Interviewer: The target is the effector binding domain-containing protein of a bacterial transcription activator family, from Enterococcus. Its sequence is: METIRFIRLPKCKAITSGYAYNEEPFQKNGKLELFDSFWSKLDQSRVDNWYSRDYLMYGREQDAMIWYYAVPDDFDQDVSPWEVVELEGGLYACAAANAGSFKDEQQVYGEIKKYIADSERFILDERENHYDLCTVMTPSDAAEALGYSQIEIMVPVRIAEPDSLKK

The starting nanobody, numbered sequentially rather than by an antibody scheme, is: EVQLVESGGGLVQPGGSLRLSCAASGFTVSSFTMAWFRQAPGKEREFVAESDRDGNTAYGASVVGRFTMSRDDSKNTVYLQMNSLRAEDTAVYYCAANFETGNSIYIEYWGQGTLVTVSS

The predicted pose of the binder on its target:
């Protein structure tokens, strides 16, 4: 069983791909392929970068993927055709999984959810448009040497209030 | 264009067998991790089986020993052989592929599903 970590993400600006529907696959010039190329170039030139700042989410209501890349609060570059939005941030319960293993990802996700469901101290943070995130942890050269990549699965939570604990 | 189309679902009696197929287009199944999931009414989607690029397989605890995943590269198709079926195997079965996005992240593609009903 992996150790569950609690991480706080700040409220921040992010560039977003917008929703990529299942009919827009990762093909040449597909929305997510183009976004991947865009933010990867931007990320290479940043001097304030120490950890992953791209976040992938599945929008259940839209049945579509959406990608975010966090930027500094004073960011004002033209990013057309992409958009700049605000991410709310918050507290997340997190654990790592082997990327590309459906089994491992499902198991790790289930362990996080079970931990929160059994907890008296934490509950899910069900704010509007505030869903699970994942991010790639393993740099590409390390992933090549290792033979696999790792992702962080991040489930939004909040600390239960005393009255919530009694319920 | 990437498509995954499941077929082979239907009504089967307990103890019976069924083979599901997932035909892929727009990519080569041998180049990606392929998987089967299922979802029963009112329940979360459950991992059933996966086959990685090298052909290594893994199974969910509820199906190990009863289900076998395989693929036929000449038909660009993956299969799920389901034996010793039980009522609790009743679900919509989904085929999925893990698609690598350069060096950044894996993207999952899902089929529309095929219904399996195990009933007397």
């Amino acid at each position: 069983m992996e150790t569950i970590r609690f991480i706080r993400l700040p409220k921040c600006k992010a560039i977003t791909s917008g929703y990529a529907y299942n009919e827009e696959p990762f093909q040449k010039n597909g929305k997510l392929e183009l976004f991947d190329s865009f933010w990867s170039k931007l990320d290479q030139s940043r001097v304030d970068n120490w950890y992953s700042r791209d976040y992938l989410m599945y929008g259940r209501e839209q049945d579509a993927m959406i990608w975010y890349y966090a930027v500094p609060d004073d960011f004002d570059q033209d990013v057309s055709p992409w958009e700049v939005v605000e991410l709310e941030g918050g507290l997340y319960a997190c654990a790592a999984a082997n990327a590309g293993s459906f089994k491992d990802e499902q198991q790790v996700y289930g362990e996080i959810k079970k931990y929160i469901a059994d907890s008296e101290r934490f509950i899910l943070d069900e704010r509007e448009n505030h869903y699970d995130l994942c991010t790639v942890m393993t740099p590409s050269d390390a992933a090549e040497a290792l033979g696999y990549s790792q992702i962080e699965i991040m489930v939004p939570v909040r600390i239960a209030e005393p009255d919530s604990l009694k319920k | 264009e990437v498509q995954l189309v499941e077929s082979g679902g239907g009504l089967v009696q307990p103890g019976g067998s069924l083979r599901l197929s997932c035909a892929a287009s727009g990519f080569t199944v041998s180049s990606f991790t392929m998987a089967w999931f299922r979802q029963a009414p009112g329940k979360e989607r459950e991992f059933v089986a996966e086959s990685d690029r090298d052909g290594n397989t893994a199974y969910g605890a509820s199906v190990v020993g009863r289900f076998t995943m395989s693929r036929d590269d000449s038909k660009n198709t993956v299969y799920l052989q389901m034996n010793s079926l039980r009522a609790e195997d009743t679900a919509v079965y989904y085929c999925a592929a893990n698609f690598e996005t350069g060096n950044s992240i894996y993207i999952e593609y899902w089929g529309q599903g095929t219904l399996v009903t195990v009933s007397s």

Where does it sit?

Designer: Its framework and CDRs surround the target's F102 and neighboring loop, while CDR3 extends over a hydrophobic patch that includes target F26, L56 and W67. All structures and binding effects here are predictions, not measurements, and may be mistaken.

Interviewer: How does A97L/G102S/Y106L fare?

Designer: The calculation disfavors it, so the start remains the working design. In CDR3, Y106 rests against target A99 and G100, while A97 and G102 only graze target F102 and D36, respectively. The variant has no reliable pose. Losing the aromatic ring may matter, but the substitutions cannot be separated.

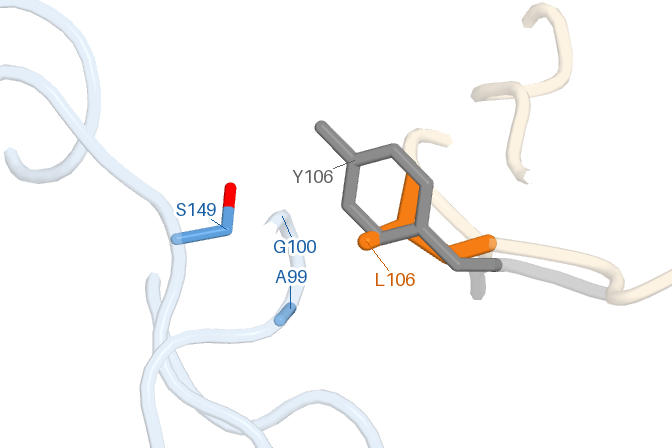
Y106L is shown near target A99, G100 and S149, with the old side chain gray, the new one orange and target residues blue. Only one of the repeated predictions is pictured each time, with dashes for its possible hydrogen bonds; the text follows the consensus of the predictions, so the two can differ.

Interviewer: What about E50H/A58H/N98R?

Designer: It is also disfavored. CDR2's E50 hydrogen-bonds to target S101 and the backbone of F102 and K103, and A58 brushes target K103. CDR3's N98 bonds to the target's G100 backbone. Bulkier replacements plausibly disrupt this polar fit, though their placement is uncertain.

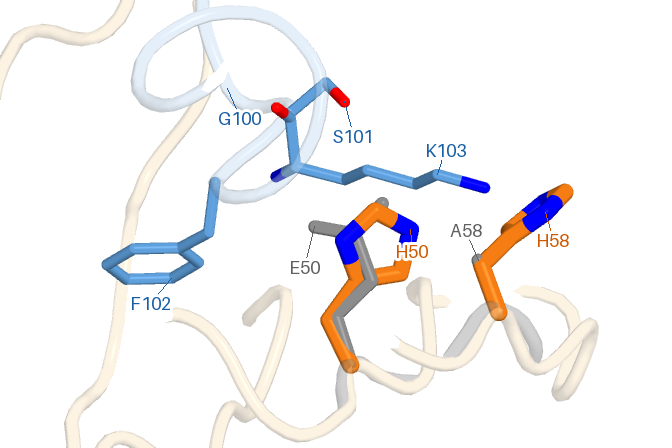
E50H/A58H is laid onto the earlier pose beside target S101, F102 and K103.

Interviewer: And A35M/T101W?

Designer: The calculation goes against it. CDR1's A35 touches target F102, and CDR3's T101 lies at the edge of target D36 and W67. Both substitutions add bulk, so crowding is possible, but there is no dependable pose to confirm it.

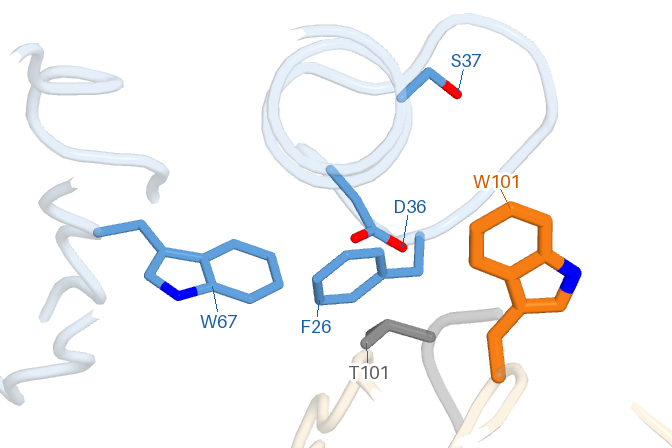
T101W is overlaid on the earlier pose near target F26, D36 and W67.

Interviewer: What happens with T28S/N98L/S104G?

Designer: This variant is disfavored and cannot be placed reliably. Leucine lacks the amide that lets binder N98 bond to the target's G100 backbone, which may explain it. The other positions have less to lose: CDR1's T28 makes no consistent contact, and CDR3's S104 skims target V136.

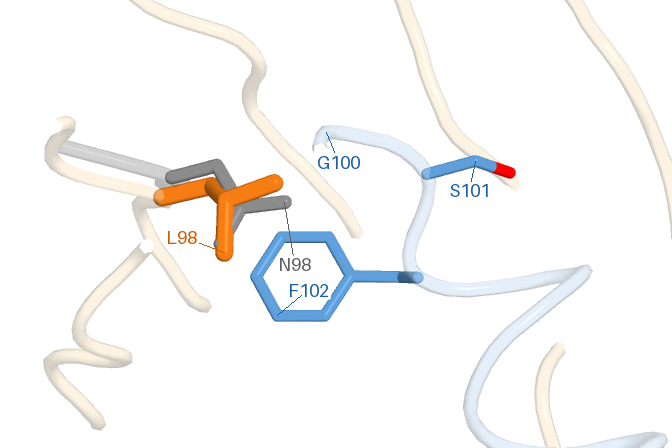
N98L appears beside target G100, S101 and F102.

Interviewer: How about G102S/N103S?

Designer: It is strongly favored by the calculation and becomes the working design. The original CDR3 residues hardly reach D36, on a target helix. Both serines now hydrogen-bond to it through backbone and side chain. S103 also meets target W39, and binder T101 settles against D36. Small hydroxyl donors suit a carboxylate, which probably explains the gain.

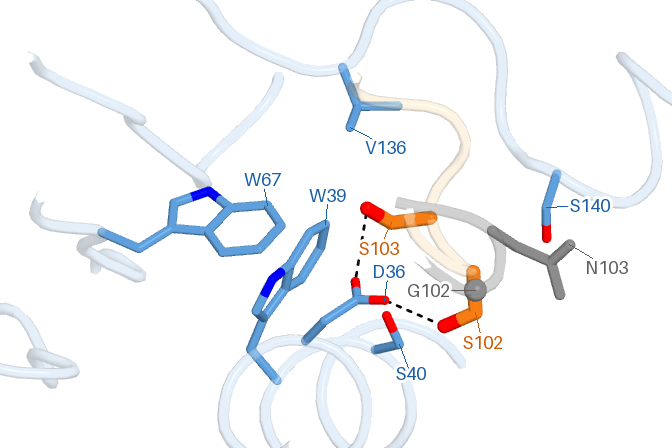
G102S/N103S is shown with target D36, W39 and S40.

Interviewer: From there, what does T33S/A97T/I105V do?

Designer: It is favored and carried forward, although the contacts don't explain why. CDR1 position 33 still touches target F102, and CDR3 position 97 still grazes it. V105 keeps target W67 and V136 but gives up L56 and C134. Binder E50 gains contact with target F102 while losing its bond to S101.

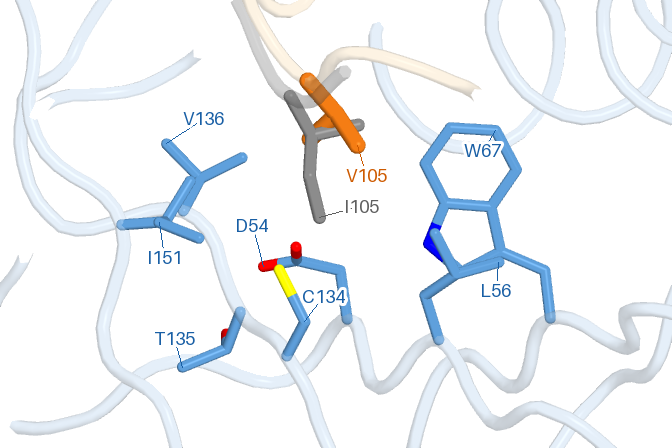
I105V is shown among target L56, W67, C134 and V136.

Interviewer: And S103G/V105A/Y106W?

Designer: The calculation strongly disfavors it and yields no trustworthy pose. Glycine removes the side chain at target D36 and W39, alanine offers less to target W67 and V136, and tryptophan enlarges the ring beside target A99 and G100. Any of these CDR3 changes could contribute.

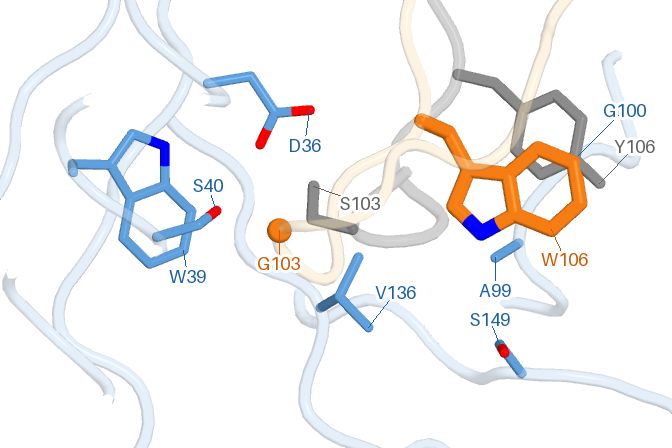
S103G/Y106W appears with target D36, W39, A99 and G100.

Interviewer: What comes of F27V/F99Y/S104L?

Designer: It is heavily disfavored. CDR1's F27 and CDR3's F99 both lean on target F26, so altering them may disturb an aromatic cluster. Leucine also adds bulk where binder S104 just brushes target A99 and S149. The new contacts are unresolved.

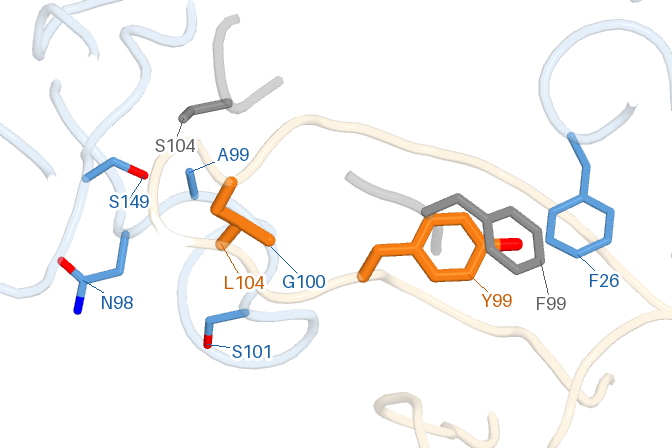
F99Y/S104L is laid onto the earlier pose near target F26, A99 and S149.

Interviewer: What about S104G/V105I/E108Q?

Designer: The calculation strongly favors it, making it the working design. In CDR3, the restored I105 contacts target L56, C134 and T135. Q108 stays against target F102 while removing a negative charge near target E105, which should relieve repulsion. G104 makes little contact but may let the loop adjust: binder S103 switches its side-chain bond from target D36 to D54. Framework V2 also gains a backbone bond to target Q27. The credit belongs to the combination.

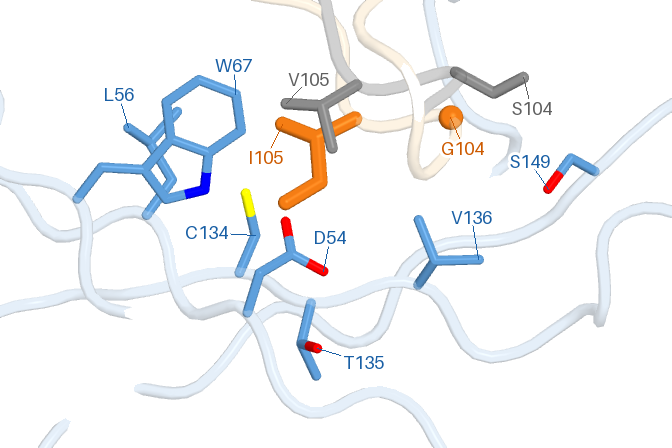
S104G/V105I is shown with target D54, L56, C134 and T135.

Interviewer: How does T97A/I105P compare?

Designer: It is strongly disfavored, with no settled pose. Binder T97 scarcely touches target F102, whereas I105 lies against target L56, C134 and T135. Proline shortens that reach and constrains the backbone, making it the likelier cause, though it isn't tested alone.

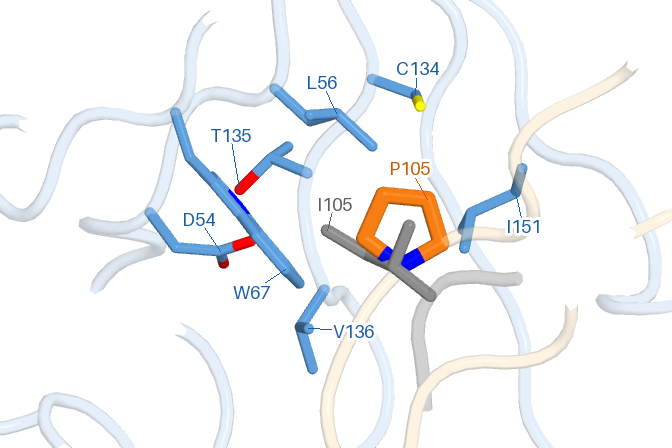
I105P appears among target L56, C134 and T135.

Interviewer: And E50M/Y109F?

Designer: That pair is strongly disfavored too, and its placement is uncertain. Methionine cannot reproduce the bonds from E50's carboxylate to the target backbone at F102 and K103, a plausible cost. CDR3's Y109, which contacts target N22 and P25, keeps its ring but loses its hydroxyl.

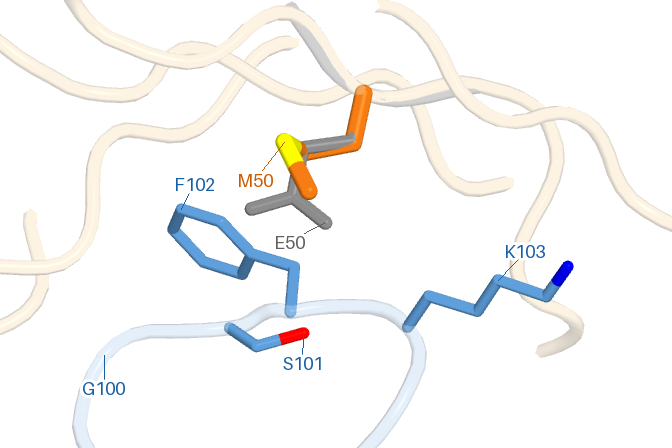
E50M is overlaid on the earlier pose beside target S101, F102 and K103.

Interviewer: What does E50V/I105W give?

Designer: A variant the calculation heavily disfavors. W105 keeps isoleucine's partners, adds target W67 and V136, and hydrogen-bonds to target D54. However, V50 loses the bonds to the target backbone and hardly reaches F102, while binder F99 leaves target F26. Extra contact in one patch apparently fails to offset losses elsewhere.

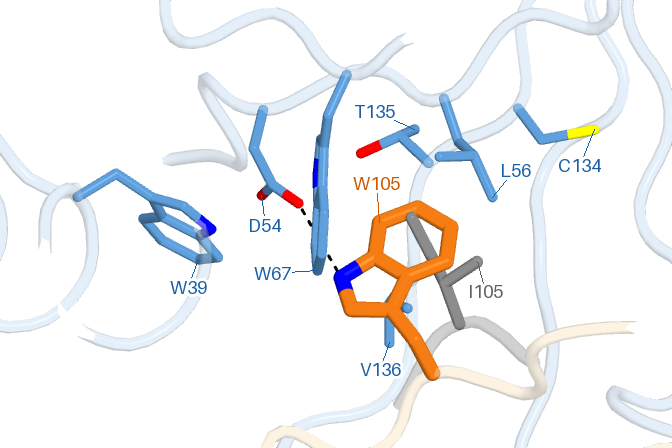
I105W is shown with target D54, L56, W67 and V136.

Interviewer: How about A96I/S102D/I105A?

Designer: It is disfavored by a wide margin. In CDR3, I96 still touches target F102. D102 retains the backbone bond to target D36 but replaces a hydrogen-bonding hydroxyl with a like charge. A105 meets target W67 instead of L56, C134 and T135. Repulsion and reduced hydrophobic contact probably both count.

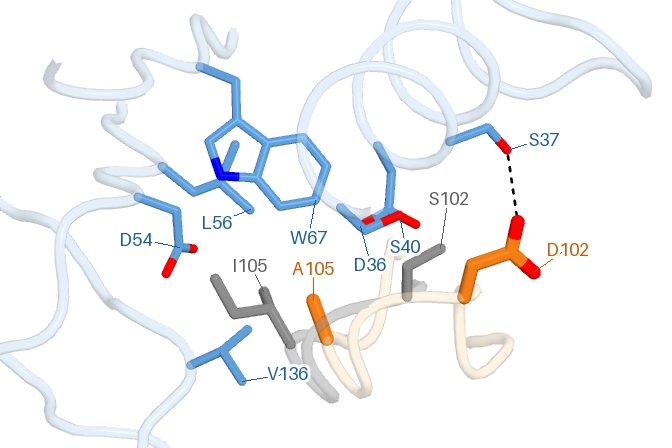
S102D/I105A appears near target D36, L56 and W67.

Interviewer: What happens with E50D/T97V/G104L?

Designer: The calculation strongly disfavors it. D50 keeps the charge and touches target F102 but loses the bonds to the target backbone, suggesting that glutamate's length matters. V97 remains marginal. L104 gains packing and a backbone bond with target S149, while binder S103 returns from target D54 to D36, so loop rearrangement may contribute.

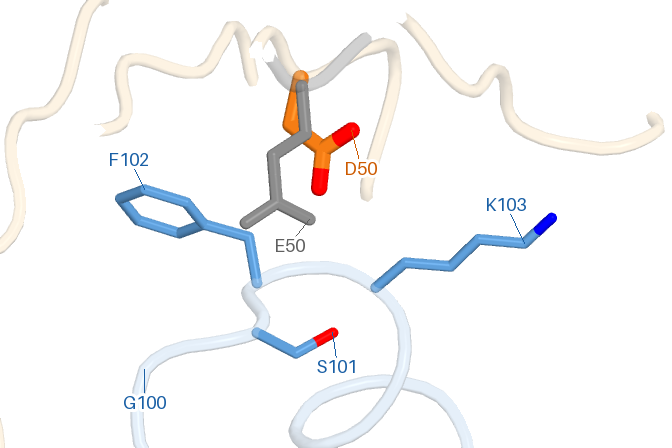
E50D is shown beside target S101, F102 and K103.

Interviewer: And A96S/F99L?

Designer: It is strongly disfavored. S96 maintains contact with target F102, though it puts a polar group beside that ring. L99 only skims target F26, where phenylalanine made firm contact. Leucine may be a poor replacement for a flat aromatic surface here.

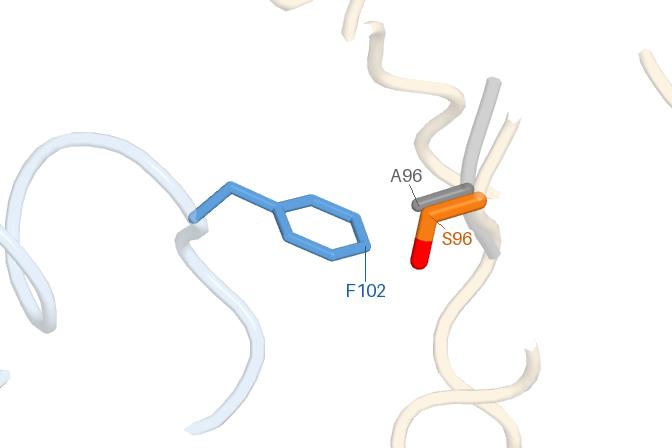
A96S appears beside target F102.

Interviewer: What about F99G/S102G/Y106W?

Designer: The calculation disfavors it heavily, and the pose shifts. G99 nearly loses target F26, and G102 no longer bonds to target D36. W106 lies on a different surface, including target L56, Y58 and C134, instead of A99 and G100. Binder A96 also leaves target F102. The new packing seems not to replace the lost anchors.

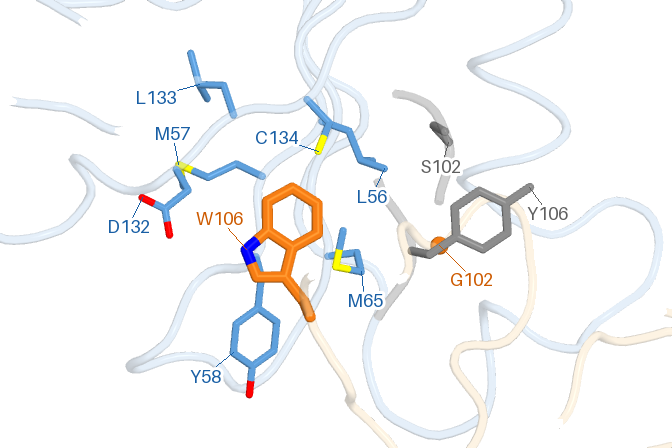
S102G/Y106W is shown near target L56, Y58 and C134, with the old binder laid onto the new pose.

Interviewer: Which design comes out best overall?

Designer: The one carrying T33S/A97T/G102S/N103S/S104G/E108Q, with isoleucine back at position 105. It is strongly favored over the start, and its interface is predicted with confidence. Its sequence is: EVQLVESGGGLVQPGGSLRLSCAASGFTVSSFSMAWFRQAPGKEREFVAESDRDGNTAYGASVVGRFTMSRDDSKNTVYLQMNSLRAEDTAVYYCATNFETSSGIYIQYWGQGTLVTVSS

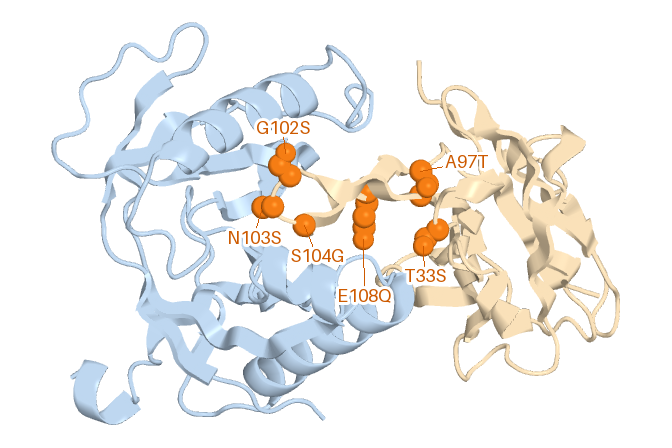
The final complex shows the target in pale blue and the binder in pale orange, with side chains that differ from the start as orange spheres.

Interviewer: So what does this target want from a binder?

Designer: The predictions favor enclosing target F102 with the binder's aromatic F37 and F47 and small A35 and A96. Alongside, they favor E50 and N98 for hydrogen bonds to the target backbone, and neutral Q108 near target E105.

Along CDR3, they favor phenylalanine at 99 against target F26, serines at 102 and 103 for target D36 and D54, and a small residue at 104. Position 105 suits a branched hydrophobic side chain: both valine and isoleucine appear in favored variants, with isoleucine reaching target L56 and C134. Binder Y106 covers target A99 and G100, and I107 meets target F26, L32 and W67.

The predictions argue against replacing binder E50, even with aspartate, changing N98, F99 or Y106, putting an acid beside target D36, or using alanine, proline or tryptophan at 105. Because every variant combines substitutions, these preferences for individual positions remain inferences.